Client: The target is a DUF4065 domain-containing protein from Acinetobacter. Its sequence is: MKALDMANYIVWYANSEHTDSDLTNLKLQKILYYVTTTLFKKNILDNSFNEVIGKWKLGPVFPSVYHEFKNFGGRPITSTIPTIKYINNPHDESDFDFEIEEFDGAYFEVCHELECSIARKVVDALIQKDAFELVNMTHKEPAWFNYESLIKEGDRTLEYNTSELKDARNII

My starting minibinder, 75 residues long, is: MEEKSKIKLRYARFFYRESKKRYKKDPTPENRRAYETAKGIYFTLLSYDRRGEDYALTILAMMLIALRAVRDHLR

A model of the two together, with the target as the first chain:
Amino acid sequence: MKALDMANYIVWYANSEHTDSDLTNLKLQKILYYVTTTLFKKNILDNSFNEVIGKWKLGPVFPSVYHEFKNFGGRPITSTIPTIKYINNPHDESDFDFEIEEFDGAYFEVCHELECSIARKVVDALIQKDAFELVNMTHKEPAWFNYESLIKEGDRTLEYNTSELKDARNII
Amino acid sequence: MEEKSKIKLRYARFFYRESKKRYKKDPTPENRRAYETAKGIYFTLLSYDRRGEDYALTILAMMLIALRAVRDHLR
């Protein structure tokens, strides 16, 4: 499971069950972070989706996920990110084709029941909070706070480790 | 993967070259549109590749749909 897959699930679920929630990229990053830490605390996940989680000025960010939703700017995210599968012929470039696979939230739930059940509980707990309340929650955690001076000086190289993820606040 | 990144650039280059040949041989408005479309896609992808950057997947999908239209025109 990739971080973008879980991000797509959060978007899909929130747009289905929390239609007035104003899910921005900023909120998505914080909600995805707390889904990730909750899965670590419950020993369901043993890595951060094999993804970097950066310590940014406004808290934790998954840069790969942030990039994909950047076109929404500060607006609510209204759609999931599709995948692209190339149908290639290495011997004849004129046979170029590809498939666009839209995210299927219902199928994802079947494949990842436990992770999705936890993600839904975290989303339900956090989605109605405004983005800066979520940011403030992350700023009060030692994993971010202990590095505040470096982050404010513009250091974008700082990353969350497994111990810090397990020590994050309890959401559920 | 690196291979997937180079695949899209290779296809865009091919259709840029083929649409240019078609337009030079037969300069119809349709052939000009195909050439300019393929050119824009190729140099955009090349610019991002040289900077080590990627488009968001939704924008890439839109470019690939346009590139498929160029392929269909040239067939």

What is the site like?

Consultant: It centres on hydrophobic strand residues of the target, including I84, Y86, F96 and F98, beside an acidic loop and a helix. The binder meets it mainly with helices 1 and 3. All structures and outcomes here are computed predictions, with nothing measured. Each step is compared with the reference, the best design so far.

Client: True or false: the mutation F14K would boost the binder's affinity.

Consultant: False; predicted affinity goes down. F14, on helix 1, rests against target E93 and S94, whereas lysine only grazes S94. Binder R10 also loses its salt bridge to E93, so the added charge seems a poor trade for the ring.

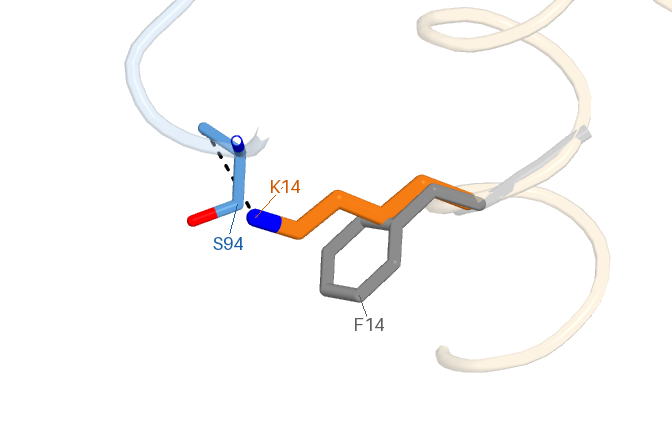
F14K beside target S94, with the old side chain gray, the new one orange and target residues blue. Dashes in these pictures mark polar contacts in a single prediction; only those that persist from model to model count as bonds in the text.

Client: Can you tell me how binding shifts, if at all, with F15K?

Consultant: It shifts sharply downward in the prediction. F15, on helix 1, covers target S94 and F96. The variant has no reliable pose, so lost aromatic packing is only an inferred cause.

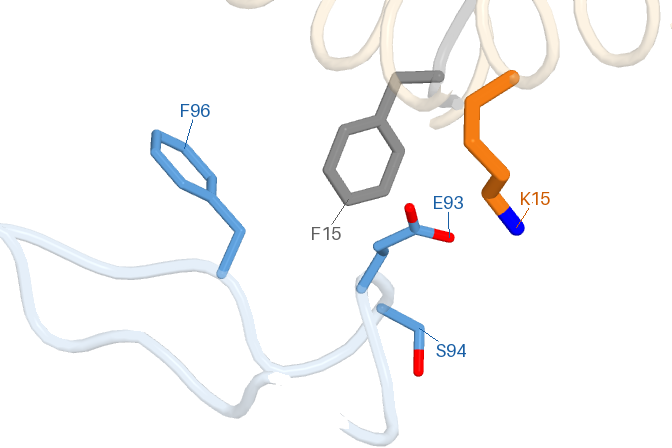
F15K overlaid on the reference pose, with target E93, S94 and F96.

Client: After L57H, does the binder bind more or less avidly?

Consultant: Apparently neither; modelled binding looks unchanged. Histidine keeps this helix 3 position's contacts with target E68 and I81 and adds a hydrogen bond to E68, without evident benefit. Leucine stays.

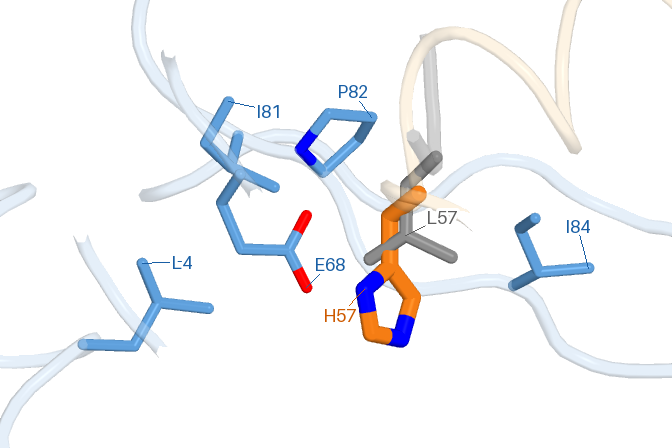
L57H with target E68, I81 and their neighbours.

Client: Good or bad for binding: L60Y?

Consultant: Bad, as predicted. L60, on helix 3, leans on target I84. Tyrosine keeps that contact and hydrogen-bonds to target Y86, but binder A61 loses target I100. The larger ring may disturb nearby packing.

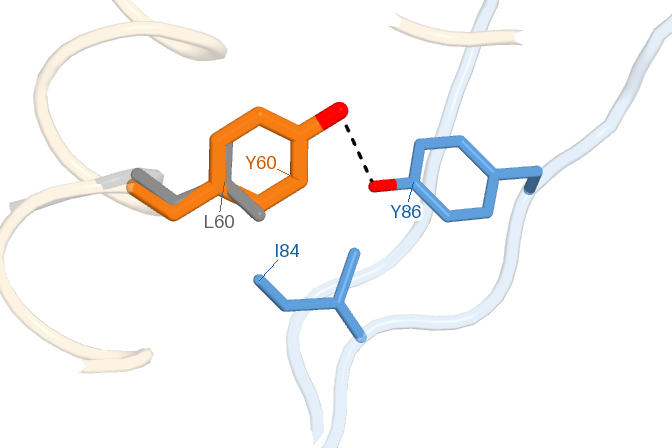
L60Y with target I84 and Y86.

Client: Does I7W improve binding, or is it a liability?

Consultant: It's a predicted liability. I7, on helix 1, touches target Y86 and N88; tryptophan trades N88 for I84. Binder K8, R10 and Y11 all lose packing, suggesting that the bulk unsettles this helix.

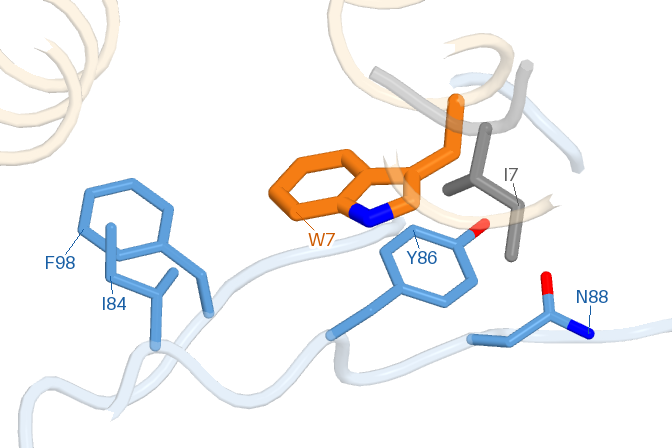
I7W with target I84, Y86, N88 and F98.

Client: True or false: K8A would boost affinity.

Consultant: True, predicted affinity goes up, and K8A joins the reference. The helix 1 lysine lies against target Y86, which alanine hardly reaches. Binder K4 gains hydrogen bonds to target Y86 and the I84 backbone, and binder R10 gains one to the target's P90 backbone. Trimming the side chain may let the helix settle better.

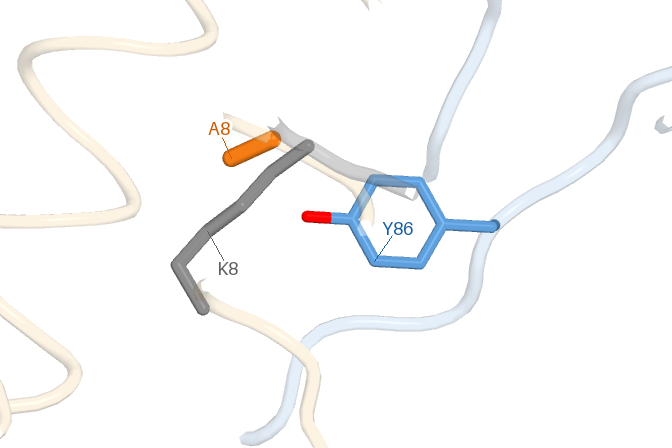
K8A beside target Y86.

Client: How does binding shift, if at all, with R71T?

Consultant: Predicted binding shifts far downward. Binder R71, on helix 3, contacts target F96, hydrogen-bonds to its backbone and forms a salt bridge with D97. Threonine is probably too short to do this, though there is no trustworthy pose to inspect.

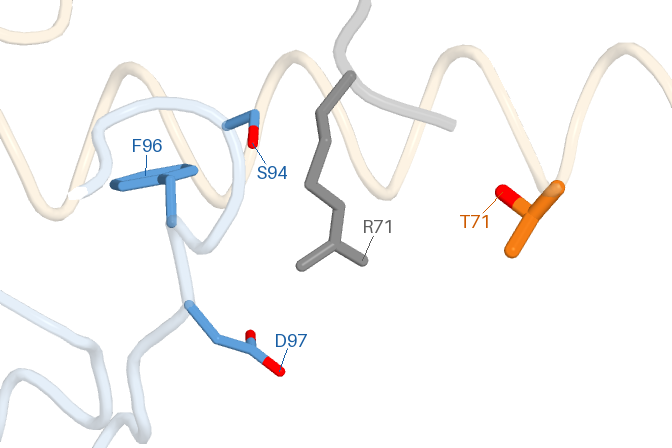
R71T overlaid on the reference pose, with target S94, F96 and D97.

Client: After Y11L, does the binder bind more or less avidly?

Consultant: Much less avidly, the prediction suggests. Y11, on helix 1, sits among target N88, E93 and F96 and hydrogen-bonds to N88. Leucine touches Y86, E93 and F96 but gives up N88, while binder L64 loses target F96. Hydrophobicity alone seems insufficient here.

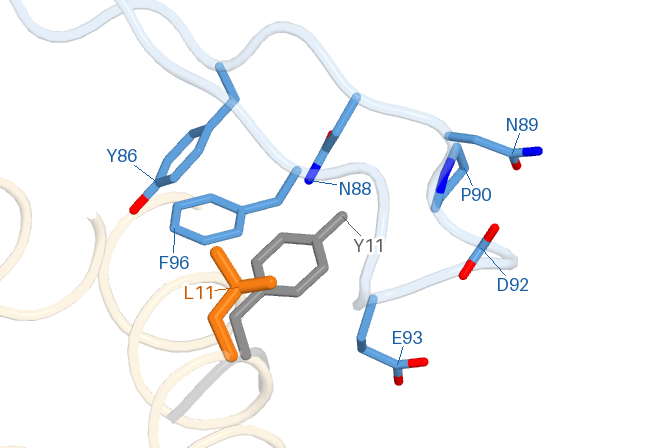
Y11L with target Y86, N88, E93, F96 and nearby loop residues.

Client: Good or bad for binding: A61E?

Consultant: Bad, by the prediction. A61, on helix 3, nestles against target I84 and I100; glutamate keeps only I100. A charged group probably suits these isoleucines poorly, and a new salt bridge from binder R75 to target D95 doesn't compensate.

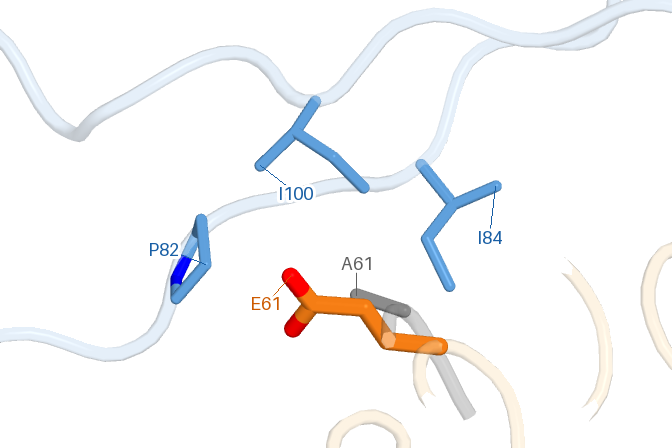
A61E with target P82, I84 and I100.

Client: Does F15S improve binding, or is it a liability?

Consultant: It's a major predicted liability. In the reference, F15 lies against target F96. Small, polar serine presumably cannot replace that ring, and the variant cannot be placed with confidence.

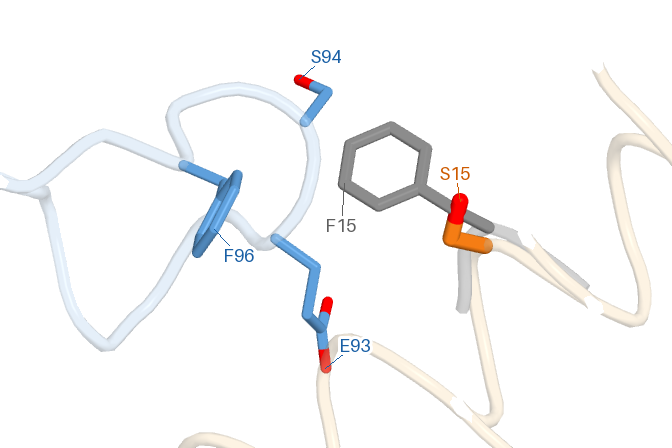
F15S overlaid on the reference pose, with target E93, S94 and F96.

Client: True or false: R71K would boost affinity.

Consultant: False; computed affinity stays about level, so arginine remains. Lysine keeps the packing and backbone hydrogen bond with target F96 but drops the D97 salt bridge. Taken with threonine's result, this suggests that reaching F96 matters more than that bridge.

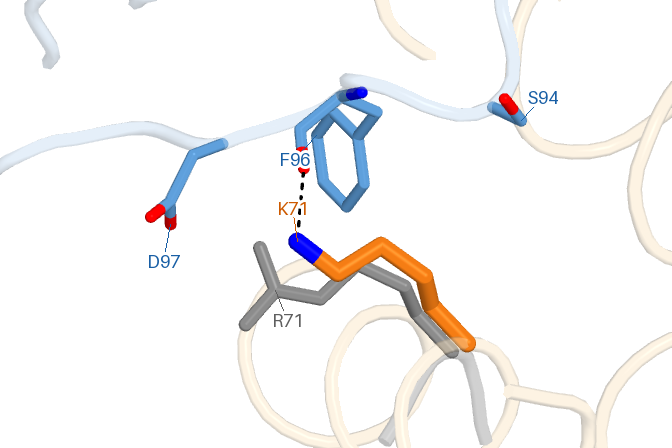
R71K with target S94, F96 and D97.

Client: Can you tell me how binding shifts, if at all, with F15N?

Consultant: It is predicted to shift steeply downward, again without a dependable pose. Lysine, serine and asparagine differ in size yet fare alike, suggesting that target F96 needs a nonpolar partner here.

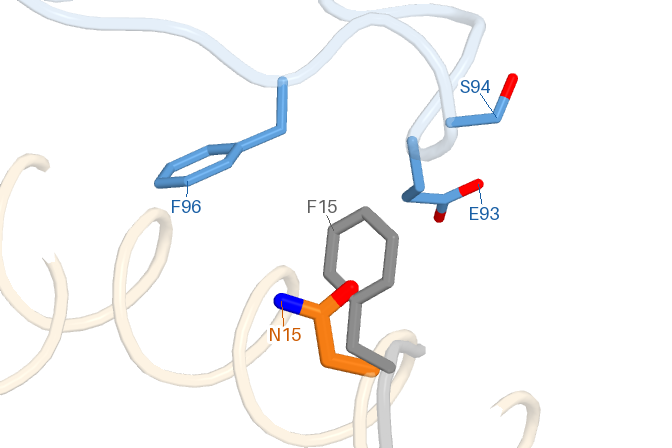
F15N overlaid on the reference pose, with target E93, S94 and F96.

Client: After L64F, does the binder bind more or less avidly?

Consultant: Far less avidly, as modelled. Both side chains reach from helix 3 to target I84, Y86, F96 and F98, but binder Y11 loses packing with target N88, and binder R71 with F96. The ring may crowd this spot, though the contacts don't fully explain so large a drop.

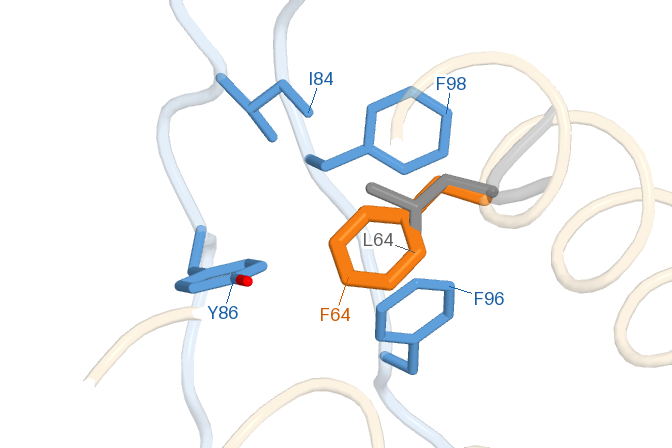
L64F with target I84, Y86, F96 and F98.

Client: Good or bad for binding: Y55I?

Consultant: Good, according to the prediction, so it joins K8A in the reference. The backbone of this loop tyrosine hydrogen-bonds to target H67, while isoleucine merely brushes H67. The contacts don't explain the gain.

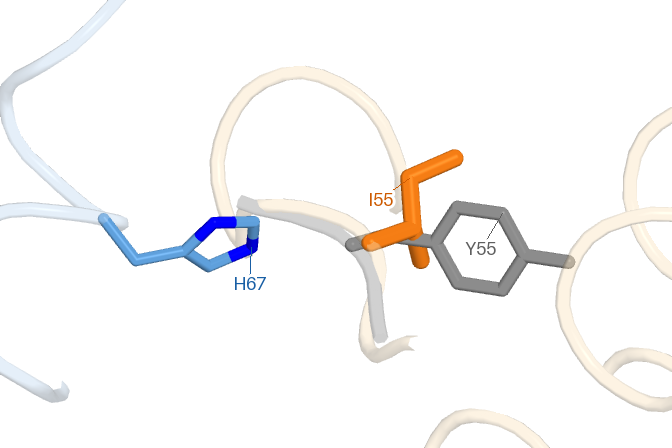
Y55I beside target H67.

Client: Does Y11W improve binding, or is it a liability?

Consultant: It's expected to be a liability. Tryptophan keeps target E93 and F96 and adds Y86 and P90, but loses N88, and binder R10 loses its E93 salt bridge. Like leucine, it lacks tyrosine's hydrogen bond to N88, which may be part of the cost.

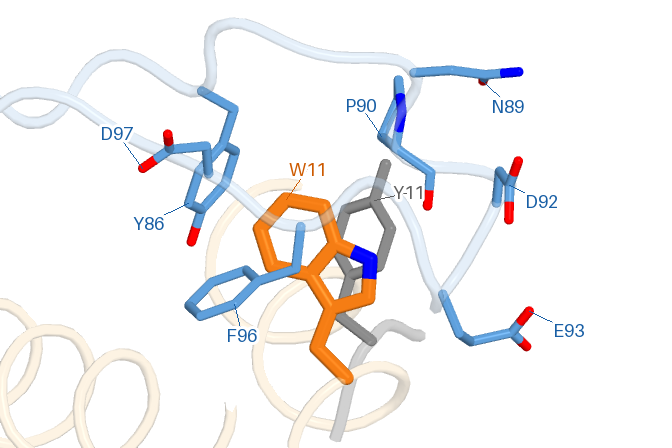
Y11W with target Y86, P90, E93, F96 and their neighbours.

Client: True or false: T58I would boost affinity.

Consultant: False; predicted affinity stays roughly level. T58, on helix 3, rests on target P82, while isoleucine only skims target N71, S79 and P82. Its extra nonpolar surface apparently finds little to cover, and threonine stays.

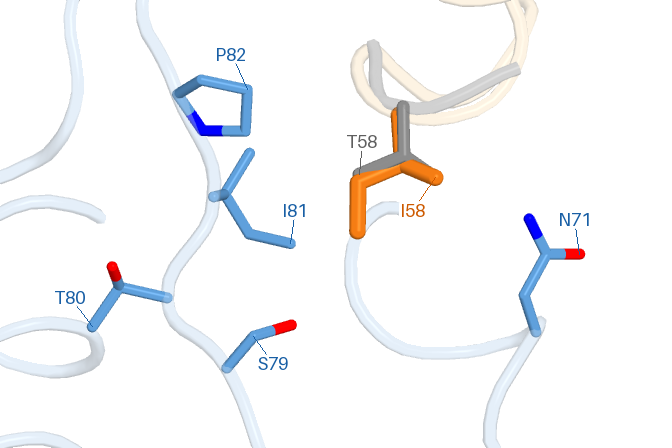
T58I with target N71, S79, P82 and adjacent residues.

Client: Which design ranks best overall?

Consultant: K8A+Y55I, which has a confidently modelled interface and is predicted to bind far better than the start. Its sequence is: MEEKSKIALRYARFFYRESKKRYKKDPTPENRRAYETAKGIYFTLLSYDRRGEDIALTILAMMLIALRAVRDHLR

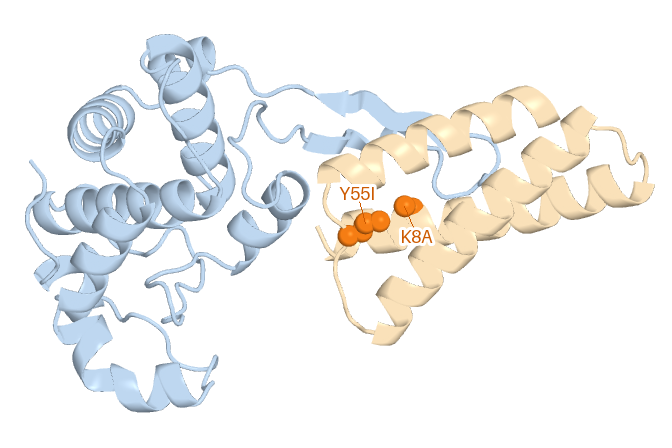
The whole complex, with the target pale blue, the binder pale orange and the K8A+Y55I side chains as orange spheres.

Client: What does this target want from a binder?

Consultant: The predictions favor modestly sized nonpolar side chains on helix 3, with L60, A61 and L64 against the target's strands. On helix 1 they favor aromatics: Y11 hydrogen-bonding to target N88, F14 against E93 and S94, and F15 against F96. Binder position 71 seems to need a long hydrogen-bond donor, arginine or lysine, that reaches the target's F96 backbone.

They also prefer alanine at binder position 8 and isoleucine at 55, while 57 and 58 tolerate the swaps tried. They argue against bulkier rings at 7, 11, 60 and 64, leucine at 11, lysine at 14, polar residues at 15, glutamate at 61 and threonine at 71.